# A minibinder along the edge strand of a DUF1257 protein

The starting design was a 68-residue minibinder modelled against a DUF1257 domain-containing protein from Spirochaetaceae.

Target sequence: MSHFTQVKTKIRNIEVLKQALKNLGIAYTEAAEGTTLSIKGWEQETAQARISIETGCSYPIGVTLNDKGEAEFVADWWAIETWTERKQTDILAEFTRQYAYETVMDKVRSSGYDVVTEESDSEERVRVVVRKWT

Starting design: DPNTRPLHILVMDFLRQDDGDLIIDVIARKIIISDEGIIDIETKFTIHIDKDGNVKVKLISVKVTITN

Predicted complex (target, then binder):
Amino acid sequence: MSHFTQVKTKIRNIEVLKQALKNLGIAYTEAAEGTTLSIKGWEQETAQARISIETGCSYPIGVTLNDKGEAEFVADWWAIETWTERKQTDILAEFTRQYAYETVMDKVRSSGYDVVTEESDSEERVRVVVRKWT
Amino acid sequence: DPNTRPLHILVMDFLRQDDGDLIIDVIARKIIISDEGIIDIETKFTIHIDKDGNVKVKLISVKVTITN
Repeated sequence: MSHFTQVKTKIRNIEVLKQALKNLGIAYTEAAEGTTLSIKGWEQETAQARISIETGCSYPIGVTLNDKGEAEFVADWWAIETWTERKQTDILAEFTRQYAYETVMDKVRSSGYDVVTEESDSEERVRVVVRKWT
Repeated sequence: DPNTRPLHILVMDFLRQDDGDLIIDVIARKIIISDEGIIDIETKFTIHIDKDGNVKVKLISVKVTITN
């Protein structure tokens, strides 16, 4: 595993992570229960993961869970950075920012709020208005 | 009193940060409508969620308006 590294996170809600990927328009494949997926690396290197996230090149990002149930992103980051020309930190910042948003929205909805409006300024701001009667 | 059922509204501005942090500016309103008038409680606060999931909340203001 010459170029594979794992990035530790505090992400514990895999369903919210999957929703975040969907809302980012990022395709992923999830392993069947009891199985793993091979994550391609440079020169036939592989790693095993529960989720394979597409990157726009031939080298996906894998998701594994550690002993605490926290997600770790495993990938050949050199290959991804080389062929996508995107930095690991920028890619993962996009994932973690969206995950935080989806976590808040999951909490808001589970607290009985309904979404009234959602407006996006294209770059930096999403405004969401929610409402409930108690 | 069944005519005093509160309405809760949250206006949330999700401010994306380049480092993976999320800042949320929140205006929370609790509106109580009764035969005696309207009570509108407006609370403004900011939530900062860092890339590791740690949360900090800062209260900005509380405003109460009563209309007969």

All structures and effects on binding described here were computed, not measured.

The binder's first strand ran antiparallel to the target's C-terminal strand, with backbone hydrogen bonds extending from target Glu124 to Thr134. On one face, binder Leu10, Met12 and Phe14 met hydrophobic side chains from that strand, a neighbouring helix and a loop. On the other, binder Val11, Asp13 and Leu15 lay by target Arg125 and Arg127. Leu22, Ile24 and Ile49, from the binder's second and third strands, also rested against the helix. This design served as the first lead.

## Variant 1: R5V and F14W

Combining R5V and F14W in the first strand gave a large predicted loss. Val5 kept target Trp133 but let go of Thr134, while Trp14 traded the phenylalanine's contacts with target Met105 and Val128 for Ala100 and Val126. Binder His8 and Gln17 each lost a hydrogen bond. The indole may have been too bulky, although the two mutations were not separated.

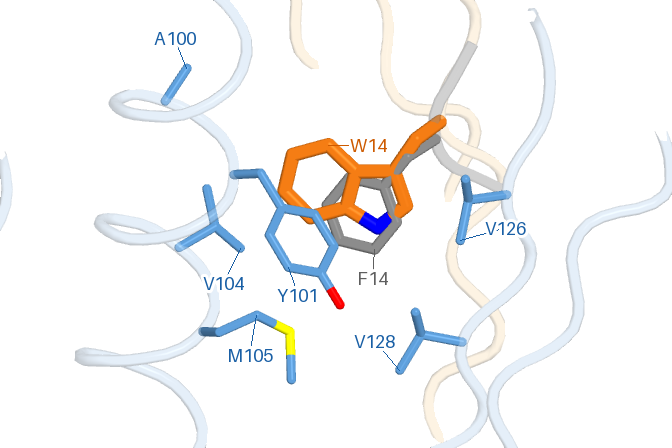
F14W, with the old side chain gray, the new one orange and target residues, including Tyr101, Met105 and Val128, blue. These views use one predicted model apiece and draw its polar contacts as dashes; some don't hold up in repeat predictions, and the text doesn't count them.

## Variant 2: D52T

The loop mutation D52T left the ranking essentially unchanged. Asp52 had only grazed target Lys10, whereas threonine formed a backbone hydrogen bond with it. That peripheral bond apparently added little, and the starting design remained the current lead.

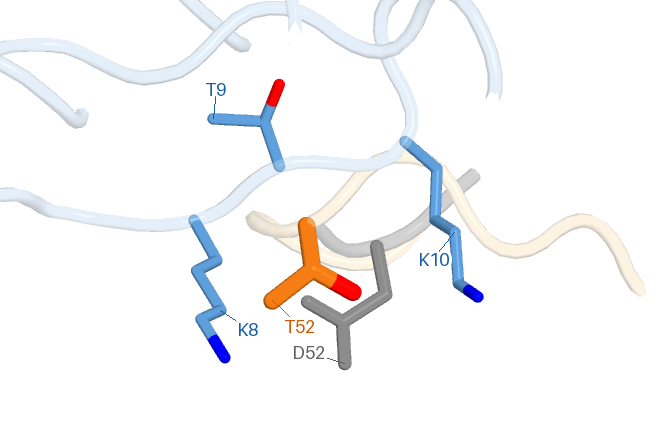
D52T beside target Lys8, Thr9 and Lys10.

## Variant 3: D52N

D52N, at the same position, also ranked level with the current lead. Asparagine brushed target Lys10 just as aspartate had, suggesting that the negative charge contributed little there.

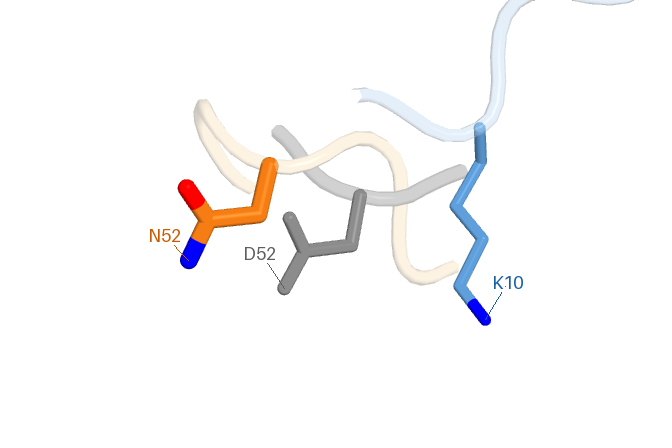
D52N near target Lys10.

## Variant 4: P6I

P6I, early in the first strand, produced a predicted gain and became the current lead. Both residues made the same backbone hydrogen bond with target Thr134, but binder Ile33 now reached target Trp133, while binder Arg5 slipped off Thr134. Isoleucine favors extended strands far more than proline does, so it may have settled this end of the sheet.

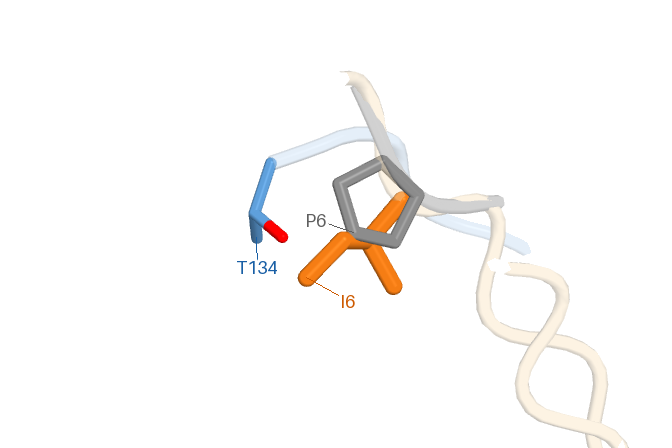
P6I opposite target Thr134.

## Variant 5: L22P

With L22P in the second strand, the design ranked lower. Leucine had covered target Ala100 and Tyr101; proline reached only Ala100, and the backbone hydrogen bond from binder Gln17 to target Arg97 disappeared. Proline is shorter and lacks an amide hydrogen, so both packing and strand geometry probably suffered.

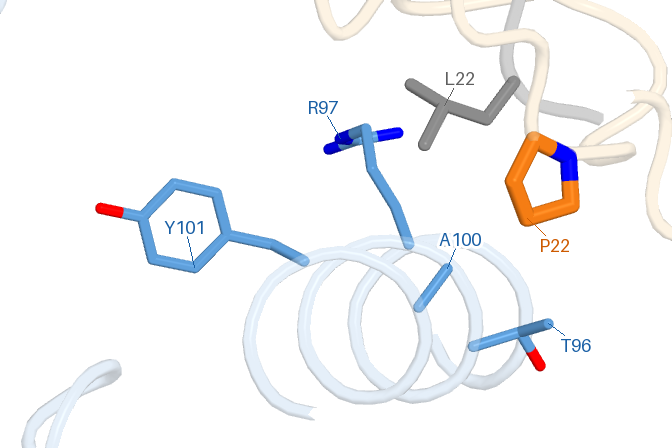
L22P facing target Thr96, Arg97, Ala100 and Tyr101.

## Variant 6: K51Y

K51Y made no appreciable difference to predicted binding. Lysine and tyrosine alike only skimmed target Thr96 from a binder loop. Binder Gln17 again lost its bond to target Arg97, which suggests that this bond alone mattered little.

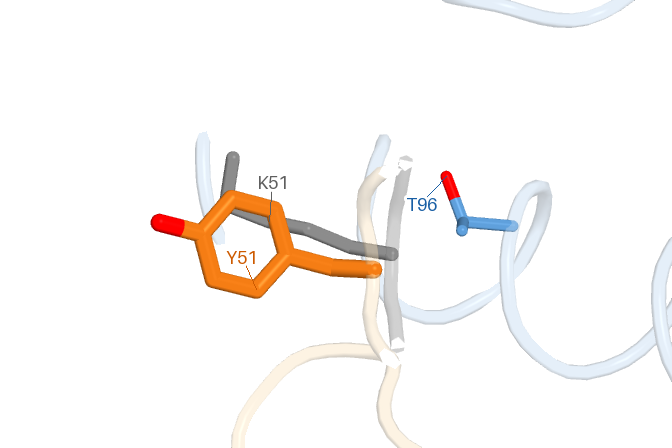
K51Y near target Thr96.

## Variant 7: G20W

G20W, in the second strand, made a poorer predicted binder. Glycine had sat lightly against target Ala93, Thr96 and Arg97. Tryptophan leaned on Ala93, and binder Gln17 lost its bond to Arg97. The added contact presumably could not repay the loss of glycine's small size or backbone freedom so near the helix.

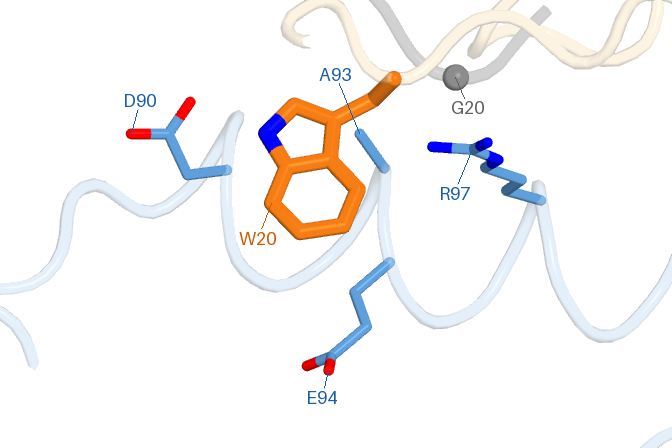
G20W beside target Asp90, Ala93, Glu94 and Arg97.

## Variant 8: D13W

The first-strand mutation D13W ranked about even with the current lead. Aspartate had formed salt bridges with target Arg125 and Arg127; tryptophan lay against both, while binder Val11 lost touch with Arg127. Aromatic rings can stack on arginine, so one kind of interaction may have replaced another.

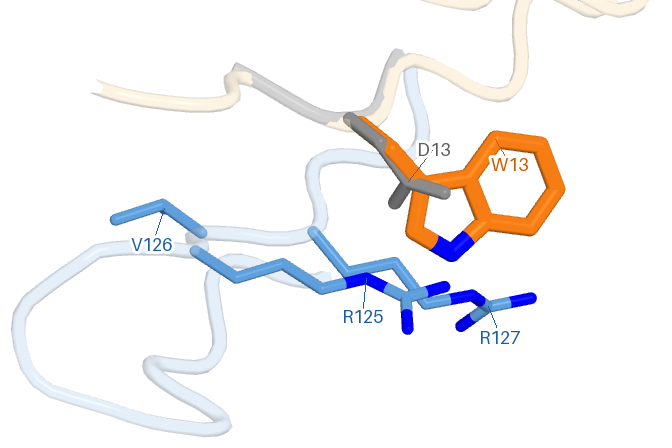
D13W across from target Arg125, Val126 and Arg127.

## Variant 9: V11D and D21S

Together, V11D and D21S ranked higher, and both joined P6I in the current lead. Asp11 kept valine's contact with target Val129 and took over the Arg127 salt bridge from binder Asp13. Ser21, like the aspartate before it, hardly met target Arg97, but its neighbour Gly20 gained a backbone hydrogen bond to that residue. Binder Phe14 also picked up target Val126. Either the relocated charge pair or a better seated second strand could explain the predicted gain.

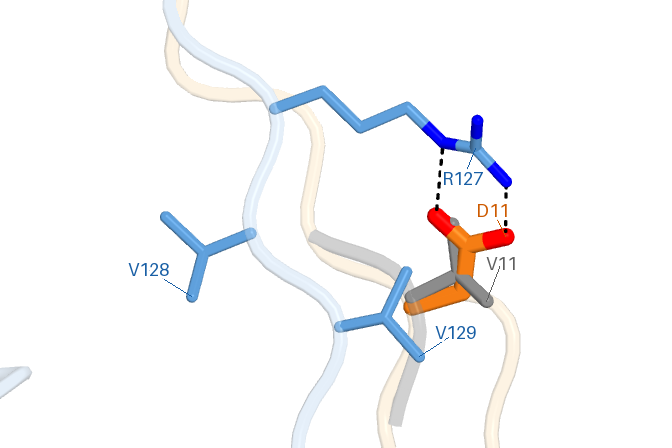
V11D beside target Arg127, Val128 and Val129.

## Variant 10: I6S and L15D

Pairing I6S with L15D brought neither a predicted gain nor a loss. Ser6 preserved the backbone bond to target Thr134. Asp15 added a salt bridge to leucine's contact with target Arg125, while binder Asp13 stopped packing against that arginine. The mutations may have been individually neutral or may have cancelled, and neither was kept.

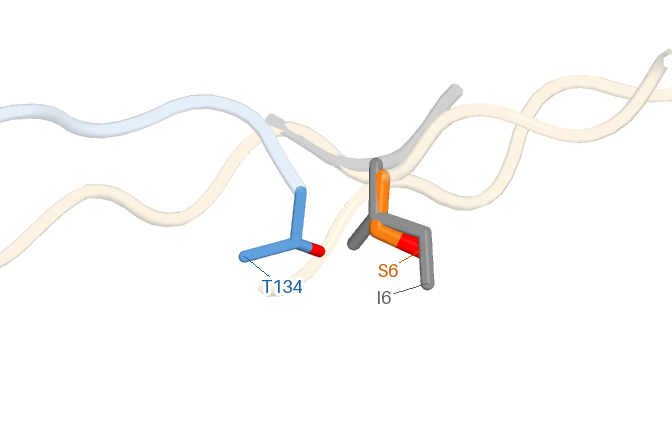
I6S opposite target Thr134.

## Variant 11: I6S and F14Y

A predicted loss followed when I6S was combined with F14Y. Both positions retained their target partners, so the contacts do not explain it. Since I6S had been tolerated alongside L15D, suspicion falls on placing tyrosine's hydroxyl near hydrophobic target Val104, Met105 and Val128, though that remains an inference.

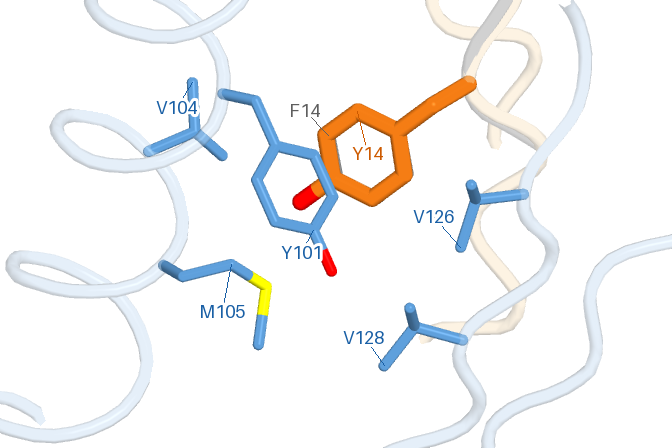
F14Y among target Tyr101, Val104, Met105, Val126 and Val128.

## Variant 12: L10F and L22Q

The variant carrying L10F and L22Q ranked below the current lead. Phe10 held leucine's contacts with target Tyr113 and Val130, but Gln22 kept only Ala100 and lost Tyr101. Binder Met12 also left target Val108, and binder Gly20 lost its backbone bond. Crowding at position 10 or polarity at position 22 could have loosened the fit against the helix.

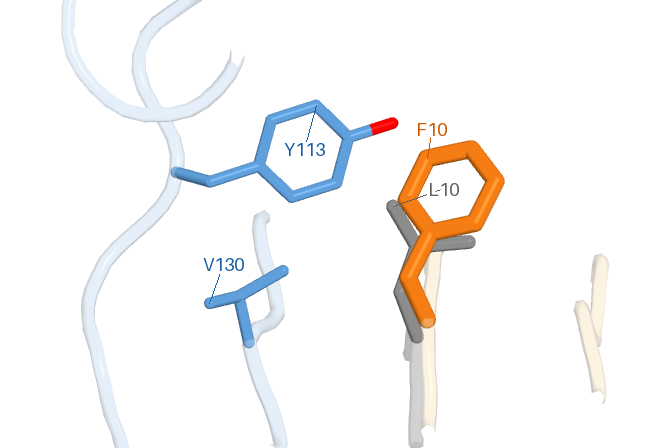
L10F against target Tyr113 and Val130.

## Variant 13: F14I and I24L

F14I with I24L yielded a poorer predicted binder. Leu24 touched target Val104 as isoleucine had, but Ile14 packed only against Tyr101, giving up Val104, Met105, Val126 and Val128. Binder Leu22 lost Tyr101, and Gly20 its backbone bond. An underfilled pocket at position 14 seems the likeliest cause, although I24L may have contributed.

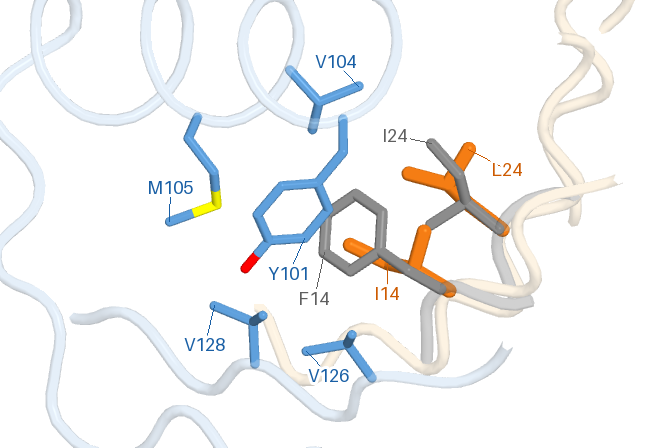
F14I and I24L with target Tyr101, Val104, Met105, Val126 and Val128.

## Variant 14: D11V and R16K

Predicted binding held steady with D11V and R16K, and neither was adopted. Val11 surrendered the salt bridge to target Arg127, which binder Asp13 reclaimed. Lys16 stayed against target Arg97 and Glu124, exchanging a hydrogen bond to the Glu123 backbone for one to Gln98. It appears that either binder aspartate could serve Arg127.

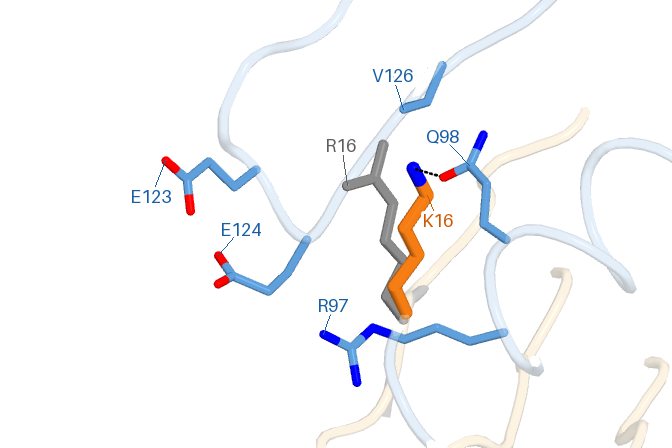
R16K near target Arg97, Gln98, Glu123 and Glu124.

## Variant 15: D19E and D52L

The loop mutations D19E and D52L together ranked lower. Glu19 remained at the fringe of target Ala93 and now grazed Arg97, while Leu52 scarcely reached target Lys10. The clearest change was indirect: binder Gly20 lost its backbone bond to Arg97, perhaps because its longer neighbour shifted the turn.

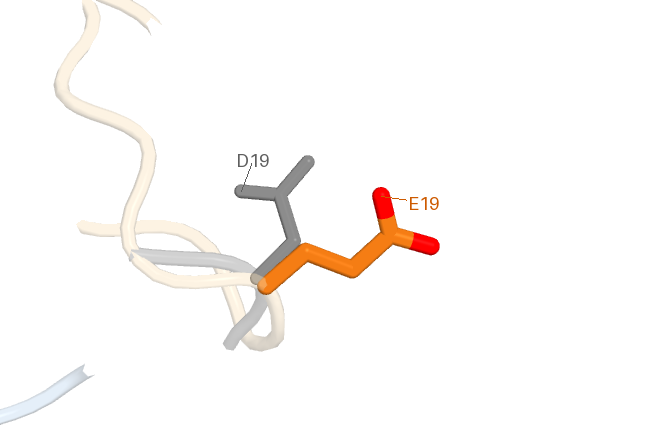
D19E, with no target residue close enough to be drawn.

## Variant 16: R16F

R16F, late in the first strand, made a better predicted binder and was carried forward. Arginine had touched target Arg97 and Glu124 and hydrogen-bonded to the Glu123 backbone. Phenylalanine gave up that bond, kept the strand pairing and added packing against target Gln98, Tyr101 and Val126. The ring probably filled the space between helix and strand better, and it also removed a positive charge from beside Arg97.

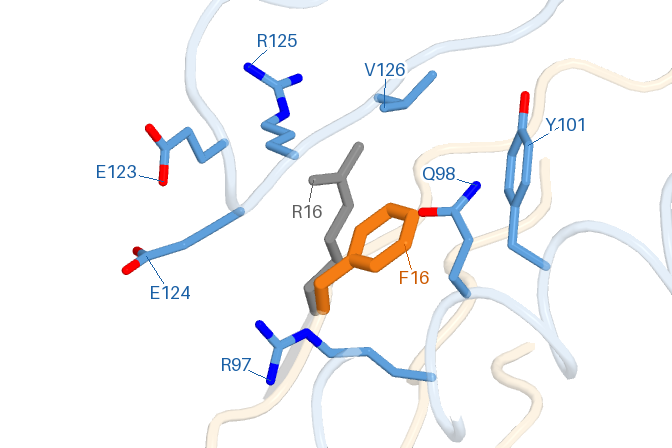
R16F among target Arg97, Gln98, Tyr101, Glu124 and Val126.

## Variant 17: T4V and L15V

T4V and L15V left the design ranked roughly where it was. Position 4, in a loop, stayed at the margin of target Thr134, and Val15 lay against target Arg125 as leucine had. Neither site seemed sensitive to these modest changes.

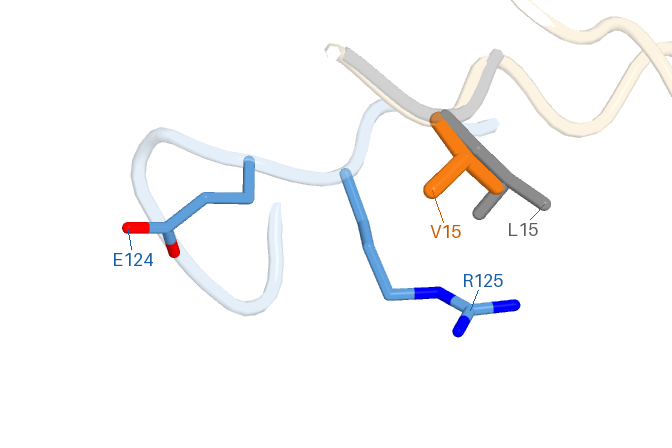
L15V beside target Glu124 and Arg125.

## Variant 18: R5I and D13I

No clear predicted change came from R5I with D13I. Ile5 maintained the contact with target Trp133, although binder Ile33 lost it. Ile13 gave up the salt bridge to target Arg125 but rested against both Arg125 and Arg127. As with tryptophan at this position, nonpolar contact apparently stood in for charge.

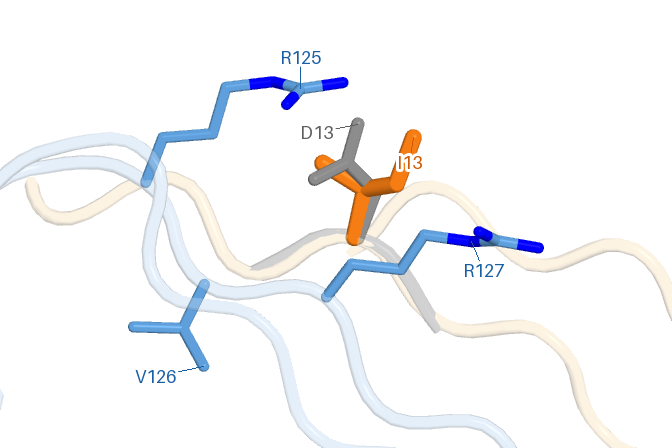
D13I across from target Arg125, Val126 and Arg127.

## Variant 19: S21W

S21W, in the second strand, caused a large predicted loss. Tryptophan made no more contact with target Arg97 than serine had, and binder Gly20 lost its backbone bond to that residue. The bulky ring may have distorted the nearby turn, but the contacts alone hardly account for the size of the effect.

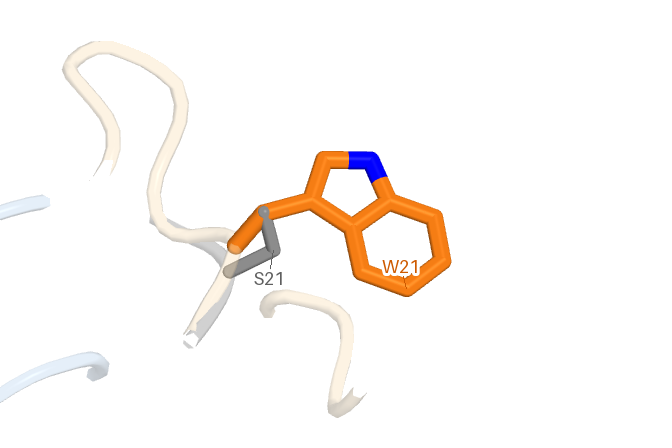
S21W, with no target residue near enough to appear.

## The final design and what the target wants

The best design was variant 16, carrying P6I, V11D, R16F and D21S. It ranked far higher than the start, and its interface was predicted with confidence.

Final sequence: DPNTRILHILDMDFLFQDDGSLIIDVIARKIIISDEGIIDIETKFTIHIDKDGNVKVKLISVKVTITN

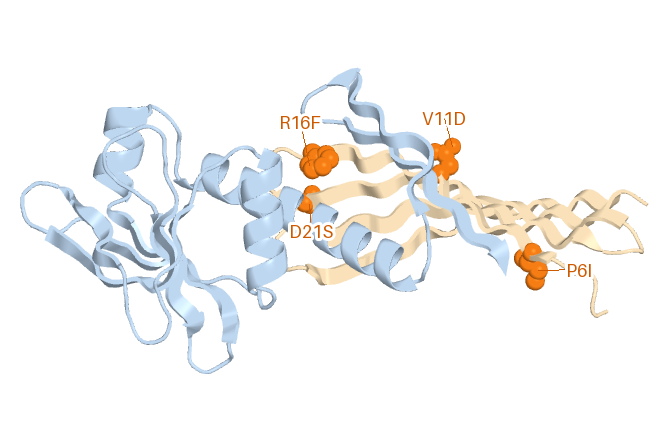
The final complex, with the target pale blue, the binder pale orange and the side chains that differ from the start as orange spheres.

The predictions favor a binder strand paired along target residues 124 to 134, with a strand-forming residue such as isoleucine at binder position 6. The hydrophobic face appears to carry the interface: binder Leu10 and Met12, phenylalanines at 14 and 16 between the target's helix and strand, and Leu22 against target Ala100 and Tyr101. Every variant that replaced Phe14 or Leu22 ranked lower, though most also carried a second mutation.

Facing target Arg125 and Arg127, the predictions are more permissive. Aspartate at binder position 11 or 13 suits the arginines, but nonpolar side chains were tolerated too, and changing loop position 51 or 52 alone made little difference.

Near target Arg97, the predictions favor small residues, glycine at binder position 20 and serine at 21, with the Gly20 backbone hydrogen bond intact. They argue against tryptophan at either position, proline at 22, and a larger, smaller or more polar side chain in place of Phe14.